The starting design is an antibody Fv modelled against a bacterial methylmalonyl-CoA mutase, possibly a single domain of the enzyme. All structures here are computed, and so is every verdict on whether a change strengthens, weakens or preserves binding.

Target: MNSKKKIKVLIAKVGLDGHDRGARVISQMLRDKGMEVVYTGTLQTPHTVVKTAEEEDVDVIGLSFLAGGHITHTKSIIDLLNEKKLDDILIILGGVIPKQDIPILKELGVSEVFRADSGIESIVKHIHDYT

Starting design: VH: DVQLQESGPSLVKPSQTLSLTCSVTGDPSLVEFLSWIRKFPGNRLEYMGYVIPDDQTSYNPSLKSRISITRDTSKNQYYLDLNSVTTEDTATYYCANLELSYWGQGTLVTVSA VL: DIVLTQSPATLSVTPGNSVSLSCRASQSVYDRLHWYQQKSHESPRLLIKYANELQSGIPSRFSGSGSGTDFTLSINSVETEDFGMYFCQQIKRMPKTFGGGTKLEIK

Modelled complex:
Amino acid sequence: MNSKKKIKVLIAKVGLDGHDRGARVISQMLRDKGMEVVYTGTLQTPHTVVKTAEEEDVDVIGLSFLAGGHITHTKSIIDLLNEKKLDDILIILGGVIPKQDIPILKELGVSEVFRADSGIESIVKHIHDYT
Amino acid sequence: DVQLQESGPSLVKPSQTLSLTCSVTGDPSLVEFLSWIRKFPGNRLEYMGYVIPDDQTSYNPSLKSRISITRDTSKNQYYLDLNSVTTEDTATYYCANLELSYWGQGTLVTVSA
Amino acid sequence: DIVLTQSPATLSVTPGNSVSLSCRASQSVYDRLHWYQQKSHESPRLLIKYANELQSGIPSRFSGSGSGTDFTLSINSVETEDFGMYFCQQIKRMPKTFGGGTKLEIK
């Protein structure tokens, strides 16, 4: 293997949603594809996500939402990243995201939204193409 | 359907605060997120900033602490305040939704002694 | 700030001919590039999102291409209603920035 760099991905669930099966599955699938994954668990805040992203020196933040809050929490995370000059970190979202919210999220700075029917290969390809 | 309309003074003196209102009529769900943009003489466009729910804002750093974007949801109105204006702030001011797919008609504001 | 350079500044064309307008970014914006038209005394009109996504109600003679730093707006068979200013905009990084515009005028 000639590659010396592993892509490091932070997976987080922000807000009051305690269900994490999908996030854990995605985390393991990304590890199986050769990525280093830090999964923070549930009930994160924008501040804890950004603190962990900085401490772990991640390349990607993946945010998983099931029960709303995706617009406001994502905006808060992006603002904190900009304040810390970490605006080169790739932001992707997943979970249950209304289709009409996808353009809004992209205008806020999200690279891509992967809905529940997205395959792991599309997520991996996007990460490789944009990192 | 949604319609956006800017209103406010057409003439402001240097050092004063420029204050504009964007009134939203029709379906307010199409404009929950509102942007302000201005066009200078010579056709240069500048994105000024936006406001989203919970009154979170994002401002162009070139405007620093001079800009404030606020809203009154009970009136379906959004406000732009630009402090300490100079003649370089003479422009046509637009409000628009976040995706810039719905625009107001624009209002020319001249800053002159 | 990400600088967008549009060329040419002015493009004269006879109706019926095709044209291409260029937008170049100072750093990669991936596909986060939109195109707008603004006719005299009108508000800007969104034509294309994400480099190549034609918006509802925009004639099919308009198309966009490119990614990264080099983008093109194409108009096949220009009509008299197409004359005016054309702006590109990047939305990858705040502040969102616009190009300086290309004026499309009758030859």

Numbering runs sequentially along each chain rather than by an antibody scheme. Binder residues are marked heavy-chain or light-chain, and unmarked residues are the target's.

The heavy chain lies against helical residues I71, K75, S76, I104, E107 and L108. The light chain also meets E107, along with K106, Y130 and loop residues D87, D88, V110 and S111. Each variant is made from the running best and compared with it.

Heavy-chain S58Q lengthens a CDR-H2 serine that only grazes K75. Predicted binding drops. The variant cannot be placed reliably on the target, so no contacts explain the loss.

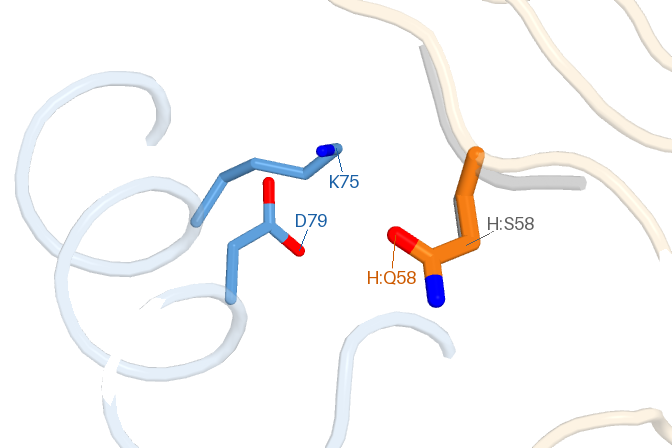
Heavy-chain S58Q near K75 and D79, with the old side chain gray, the new one orange and target residues blue. These views use one predicted model apiece and draw its polar contacts as dashes; the text counts only contacts that most of the models share.

Heavy-chain L98Y replaces a CDR-H3 leucine that rests against I104, E107 and L108. The change appears to impair predicted binding. The variant's position is uncertain, but a rigid ring may be too bulky for this spot.

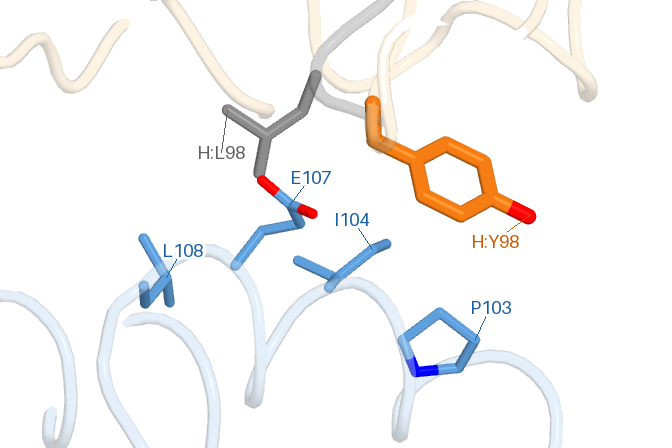
Heavy-chain L98Y with P103, I104, E107 and L108.

Heavy-chain L98E puts an acid in place of the same leucine. In the model, the binder holds the target far less firmly. No dependable structure emerges, though a carboxylate would presumably be ill-suited between two hydrophobic side chains and the acidic E107.

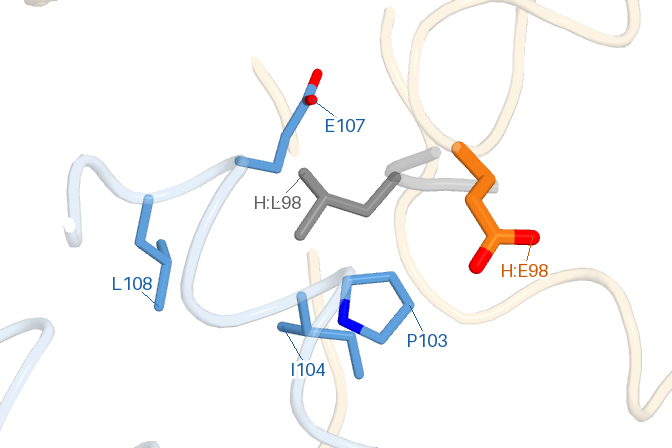
Heavy-chain L98E beside P103, I104, E107 and L108.

Light-chain R32Y replaces a CDR-L1 arginine that hydrogen-bonds to the backbone of V110 and S111, while lying near the like charge of K106. The expected effect is a much looser hold. The geometry is unresolved, but tyrosine probably cannot reproduce arginine's bonds to the backbone.

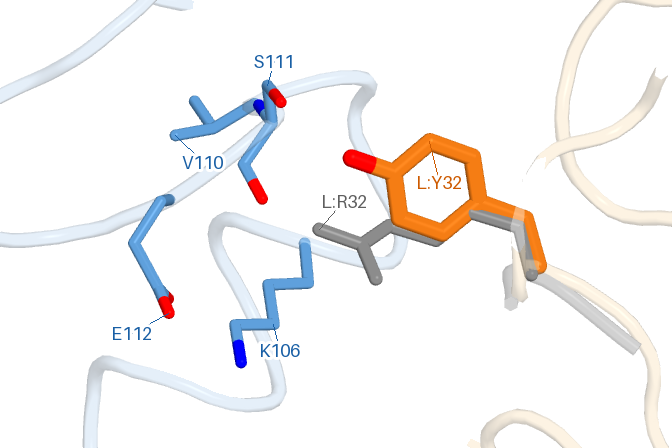
Light-chain R32Y, laid onto the earlier design's pose, with K106, V110, S111 and E112.

Heavy-chain F33R replaces a CDR-H1 phenylalanine packed against I71 and I104. Per the model, it probably enhances recognition of the target, and it joins the running best. The arginine touches only I104, and light-chain Y30 picks up L90. Arginine's aliphatic stem may supply enough packing, though the contacts do not clearly explain the gain.

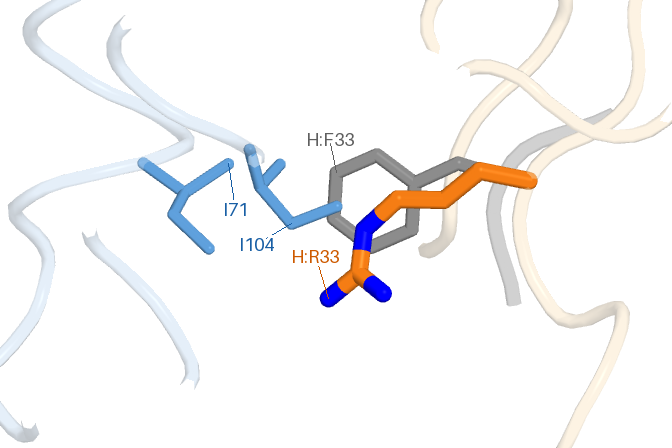
Heavy-chain F33R with I71 and I104.

Heavy-chain E32R reverses the charge of a CDR-H1 residue with no lasting target contact. Set against the running best, the variant is predicted to be a roughly equivalent binder and is not kept. The arginine also finds no partner, which likely explains the indifference.

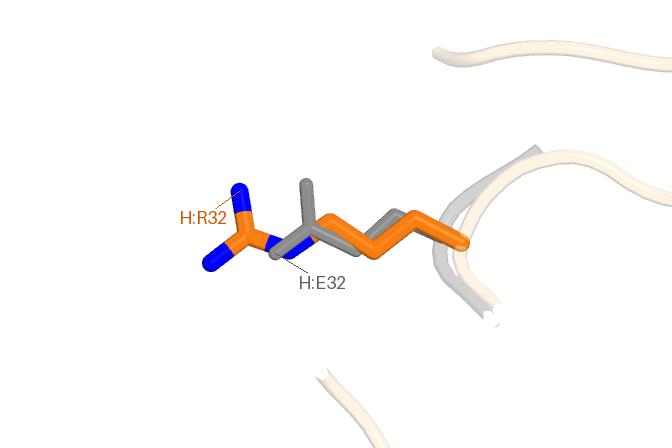
Heavy-chain E32R, with no target residue close enough to draw.

Heavy-chain P53E replaces a CDR-H2 proline that makes no consistent contact with the target. Computed binding rises, and the change is carried forward. The glutamate only brushes I71 and T72. However, heavy-chain I52 now reaches L108, and heavy-chain Q56 hydrogen-bonds to S76 and the backbone of T72, while light-chain Y30 lets go of L90. Removing proline may let the loop settle against the helix, and an acid may suit the neighborhood of K75.

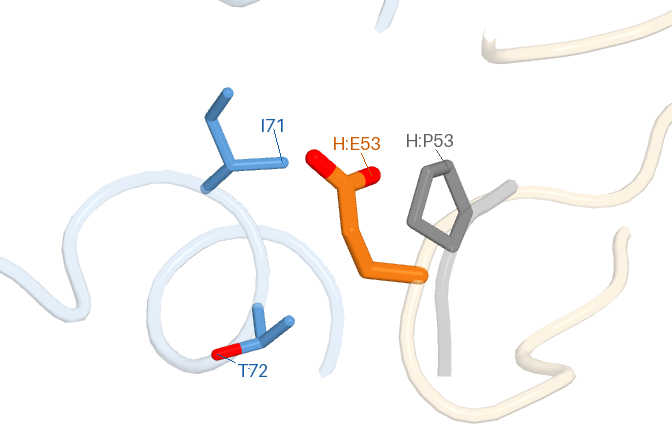
Heavy-chain P53E next to I71 and T72.

Heavy-chain R33Y puts a ring back where the arginine leans on I104. It appears to have little effect on modelled binding, so arginine stays. The tyrosine reaches both I71 and I104, and heavy-chain E53 engages I71 and the backbone of T72. These gains may be offset elsewhere: heavy-chain E32 comes near the like-charged D101, heavy-chain Q56 loses packing on T72, and light-chain R32 loses its bond to V110.

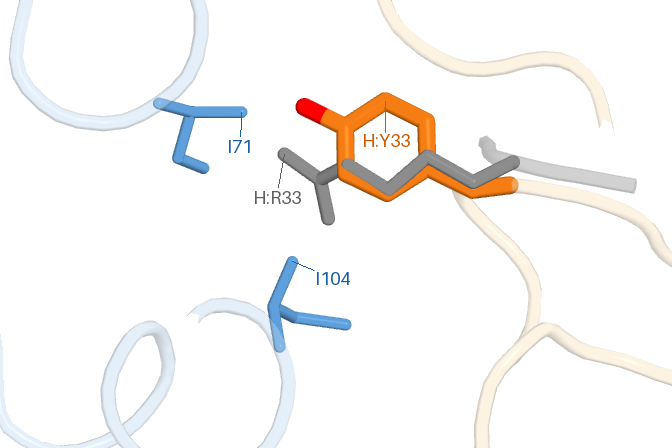
Heavy-chain R33Y with I71 and I104.

Heavy-chain E53K reverses the charge of the glutamate that skims I71 and T72. With it, the binder is predicted to hold the target less firmly. The lysine makes only a glancing contact with T72, and its positive charge may be unwelcome on a helix carrying K75.

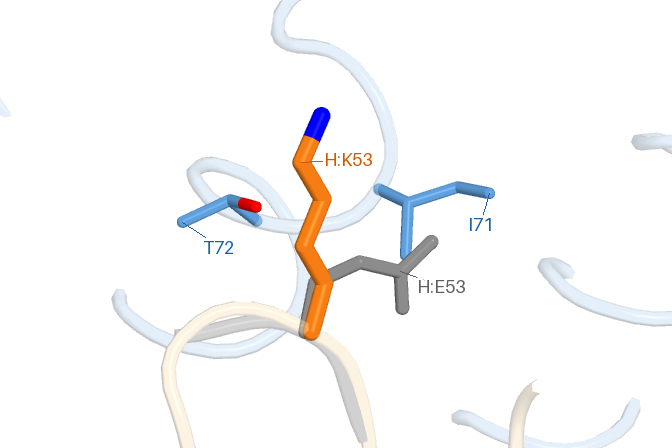
Heavy-chain E53K near I71 and T72.

Light-chain R32D replaces the arginine that lies against K106 and S111 and bonds to the backbone of V110 and S111. The computed hold is far looser. No trustworthy pose is found. Although an acid might be expected to complement K106, aspartate is short and cannot donate hydrogen bonds to backbone carbonyls.

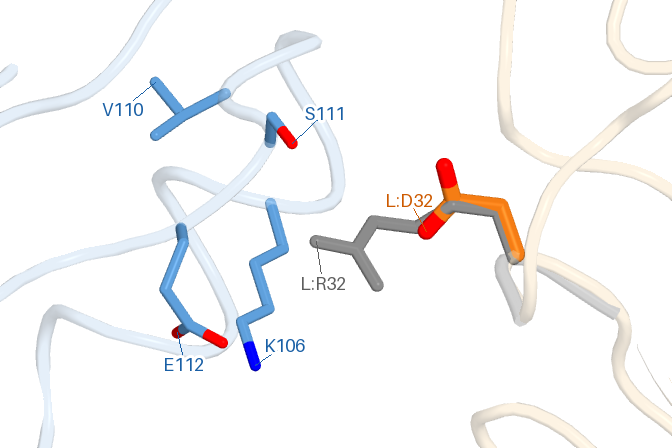
Light-chain R32D, overlaid on the earlier design's pose, with K106, V110, S111 and E112.

Light-chain R32E tries a longer acid in place of that backbone-binding arginine. Per the model, it probably impairs recognition severely, again without a settled structure. The tyrosine and both acids together suggest that arginine's hydrogen bonds matter more than any repulsion from K106.

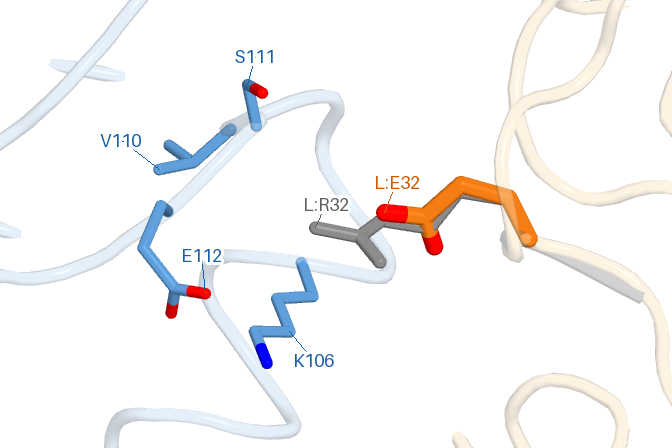
Light-chain R32E, placed on the earlier design's pose, with K106, V110, S111 and E112.

Heavy-chain E53H puts an imidazole where glutamate lightly touches I71 and T72. The variant is predicted to be a weaker binder than the running best. Histidine packs against I71 and hydrogen-bonds to T72, and light-chain Y30 regains L90, but heavy-chain Q56 loses its bond to the T72 backbone. As with lysine, giving up the negative charge may be the cost, despite the closer contact.

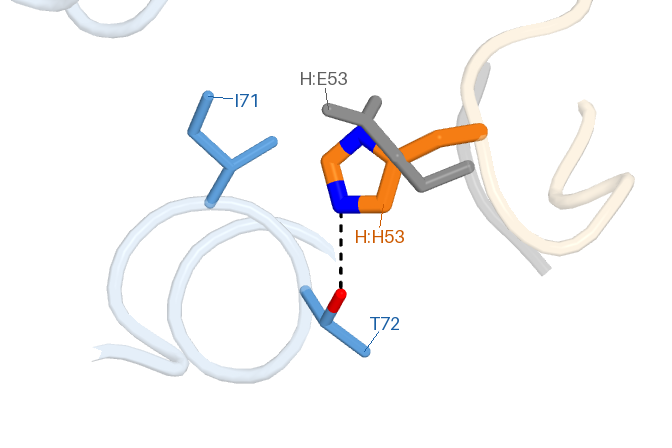
Heavy-chain E53H with I71 and T72.

Light-chain R93Y replaces a CDR-L3 arginine that forms salt bridges with D87 and D88. Predicted binding stays about level, and the arginine is retained. Tyrosine scarcely reaches either aspartate, so these bridges seem to contribute little, perhaps because water competes for them.

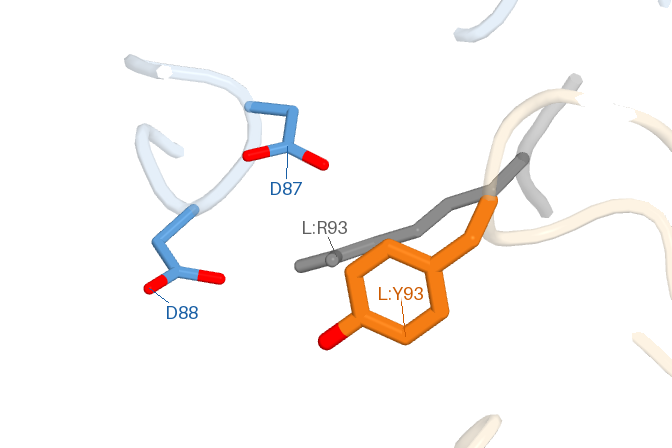
Light-chain R93Y beside D87 and D88.

Light-chain Y30D shortens a CDR-L1 residue that packs against Y130 and hydrogen-bonds to its backbone. The change appears to improve modelled binding and enters the running best. Aspartate still touches Y130 but lacks the hydrogen bond, so the contacts leave the gain unexplained.

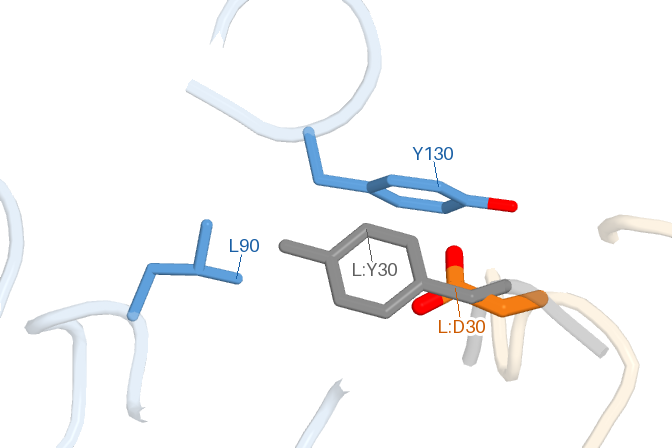
Light-chain Y30D with L90 and Y130.

Light-chain N52S alters a CDR-L2 residue with no regular target contact. The binder is expected to hold the target about as firmly, and the change is not adopted. Serine makes no steady contact either, so the position probably lies outside the interface.

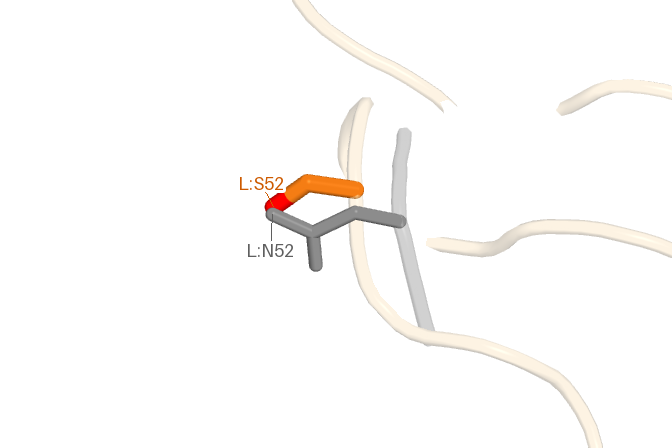
Light-chain N52S, with no target residue near enough to show.

Heavy-chain R33Y again replaces the arginine on I104, now with light-chain D30 present. The predicted hold is looser, and arginine remains. Tyrosine touches I71 and I104, and heavy-chain E53 hydrogen-bonds to T72, but heavy-chain D54 and Q56 lose their packing on T72. Heavy-chain E32 again approaches D101, so the arginine may help by tempering nearby negative charge. Why the same change was neutral earlier is unclear.

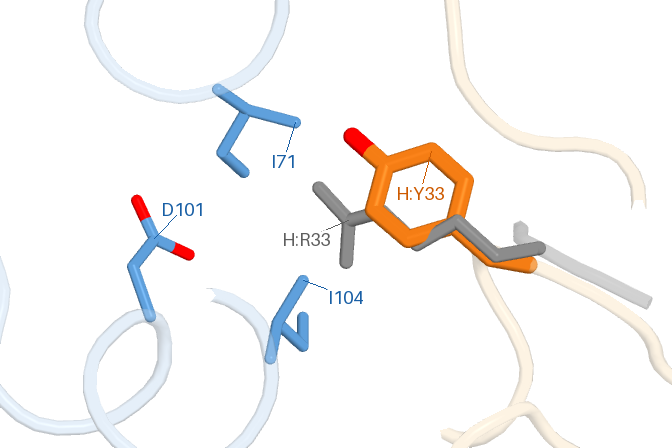
Heavy-chain R33Y with I71, D101 and I104.

The best design overall combines heavy-chain F33R + P53E with light-chain Y30D. It is predicted to bind far better than the start, with moderate confidence in the modelled interface.

Final design: VH: DVQLQESGPSLVKPSQTLSLTCSVTGDPSLVERLSWIRKFPGNRLEYMGYVIEDDQTSYNPSLKSRISITRDTSKNQYYLDLNSVTTEDTATYYCANLELSYWGQGTLVTVSA VL: DIVLTQSPATLSVTPGNSVSLSCRASQSVDDRLHWYQQKSHESPRLLIKYANELQSGIPSRFSGSGSGTDFTLSINSVETEDFGMYFCQQIKRMPKTFGGGTKLEIK

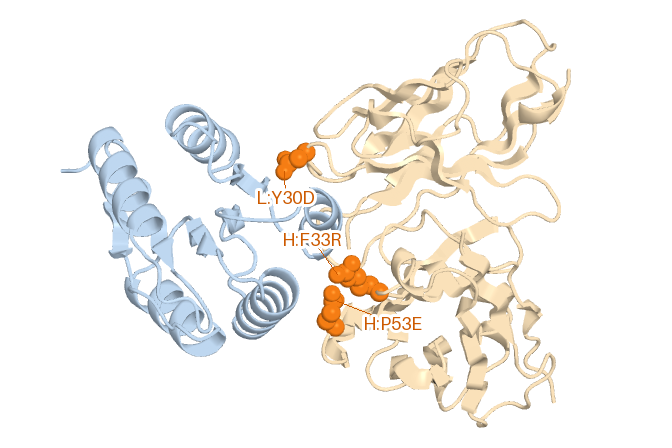
The whole final complex, with the target pale blue, the binder pale orange and side chains that differ from the start as orange spheres.

Against this target, the predictions favor a compact hydrophobic leucine at heavy-chain 98, against I104 and E107, and an arginine at light-chain 32 to hydrogen-bond with the backbone of V110 and S111. They prefer arginine at heavy-chain 33 beside I104, glutamate at heavy-chain 53 beside T72, and aspartate over tyrosine at light-chain 30 beside Y130. Heavy-chain Y50, I52, Q56 and T57 cover T72, K75, S76 and L108, while light-chain H34 and K96 pair with E107, although none of these was varied.

The predictions disfavor tyrosine or acids at light-chain 32, tyrosine or glutamate at heavy-chain 98, lysine or histidine in place of heavy-chain E53, and glutamine at heavy-chain 58. An aromatic ring at heavy-chain 33 adds contact without predicted benefit. Heavy-chain 32 and light-chain 52 and 93 tolerate the changes tried.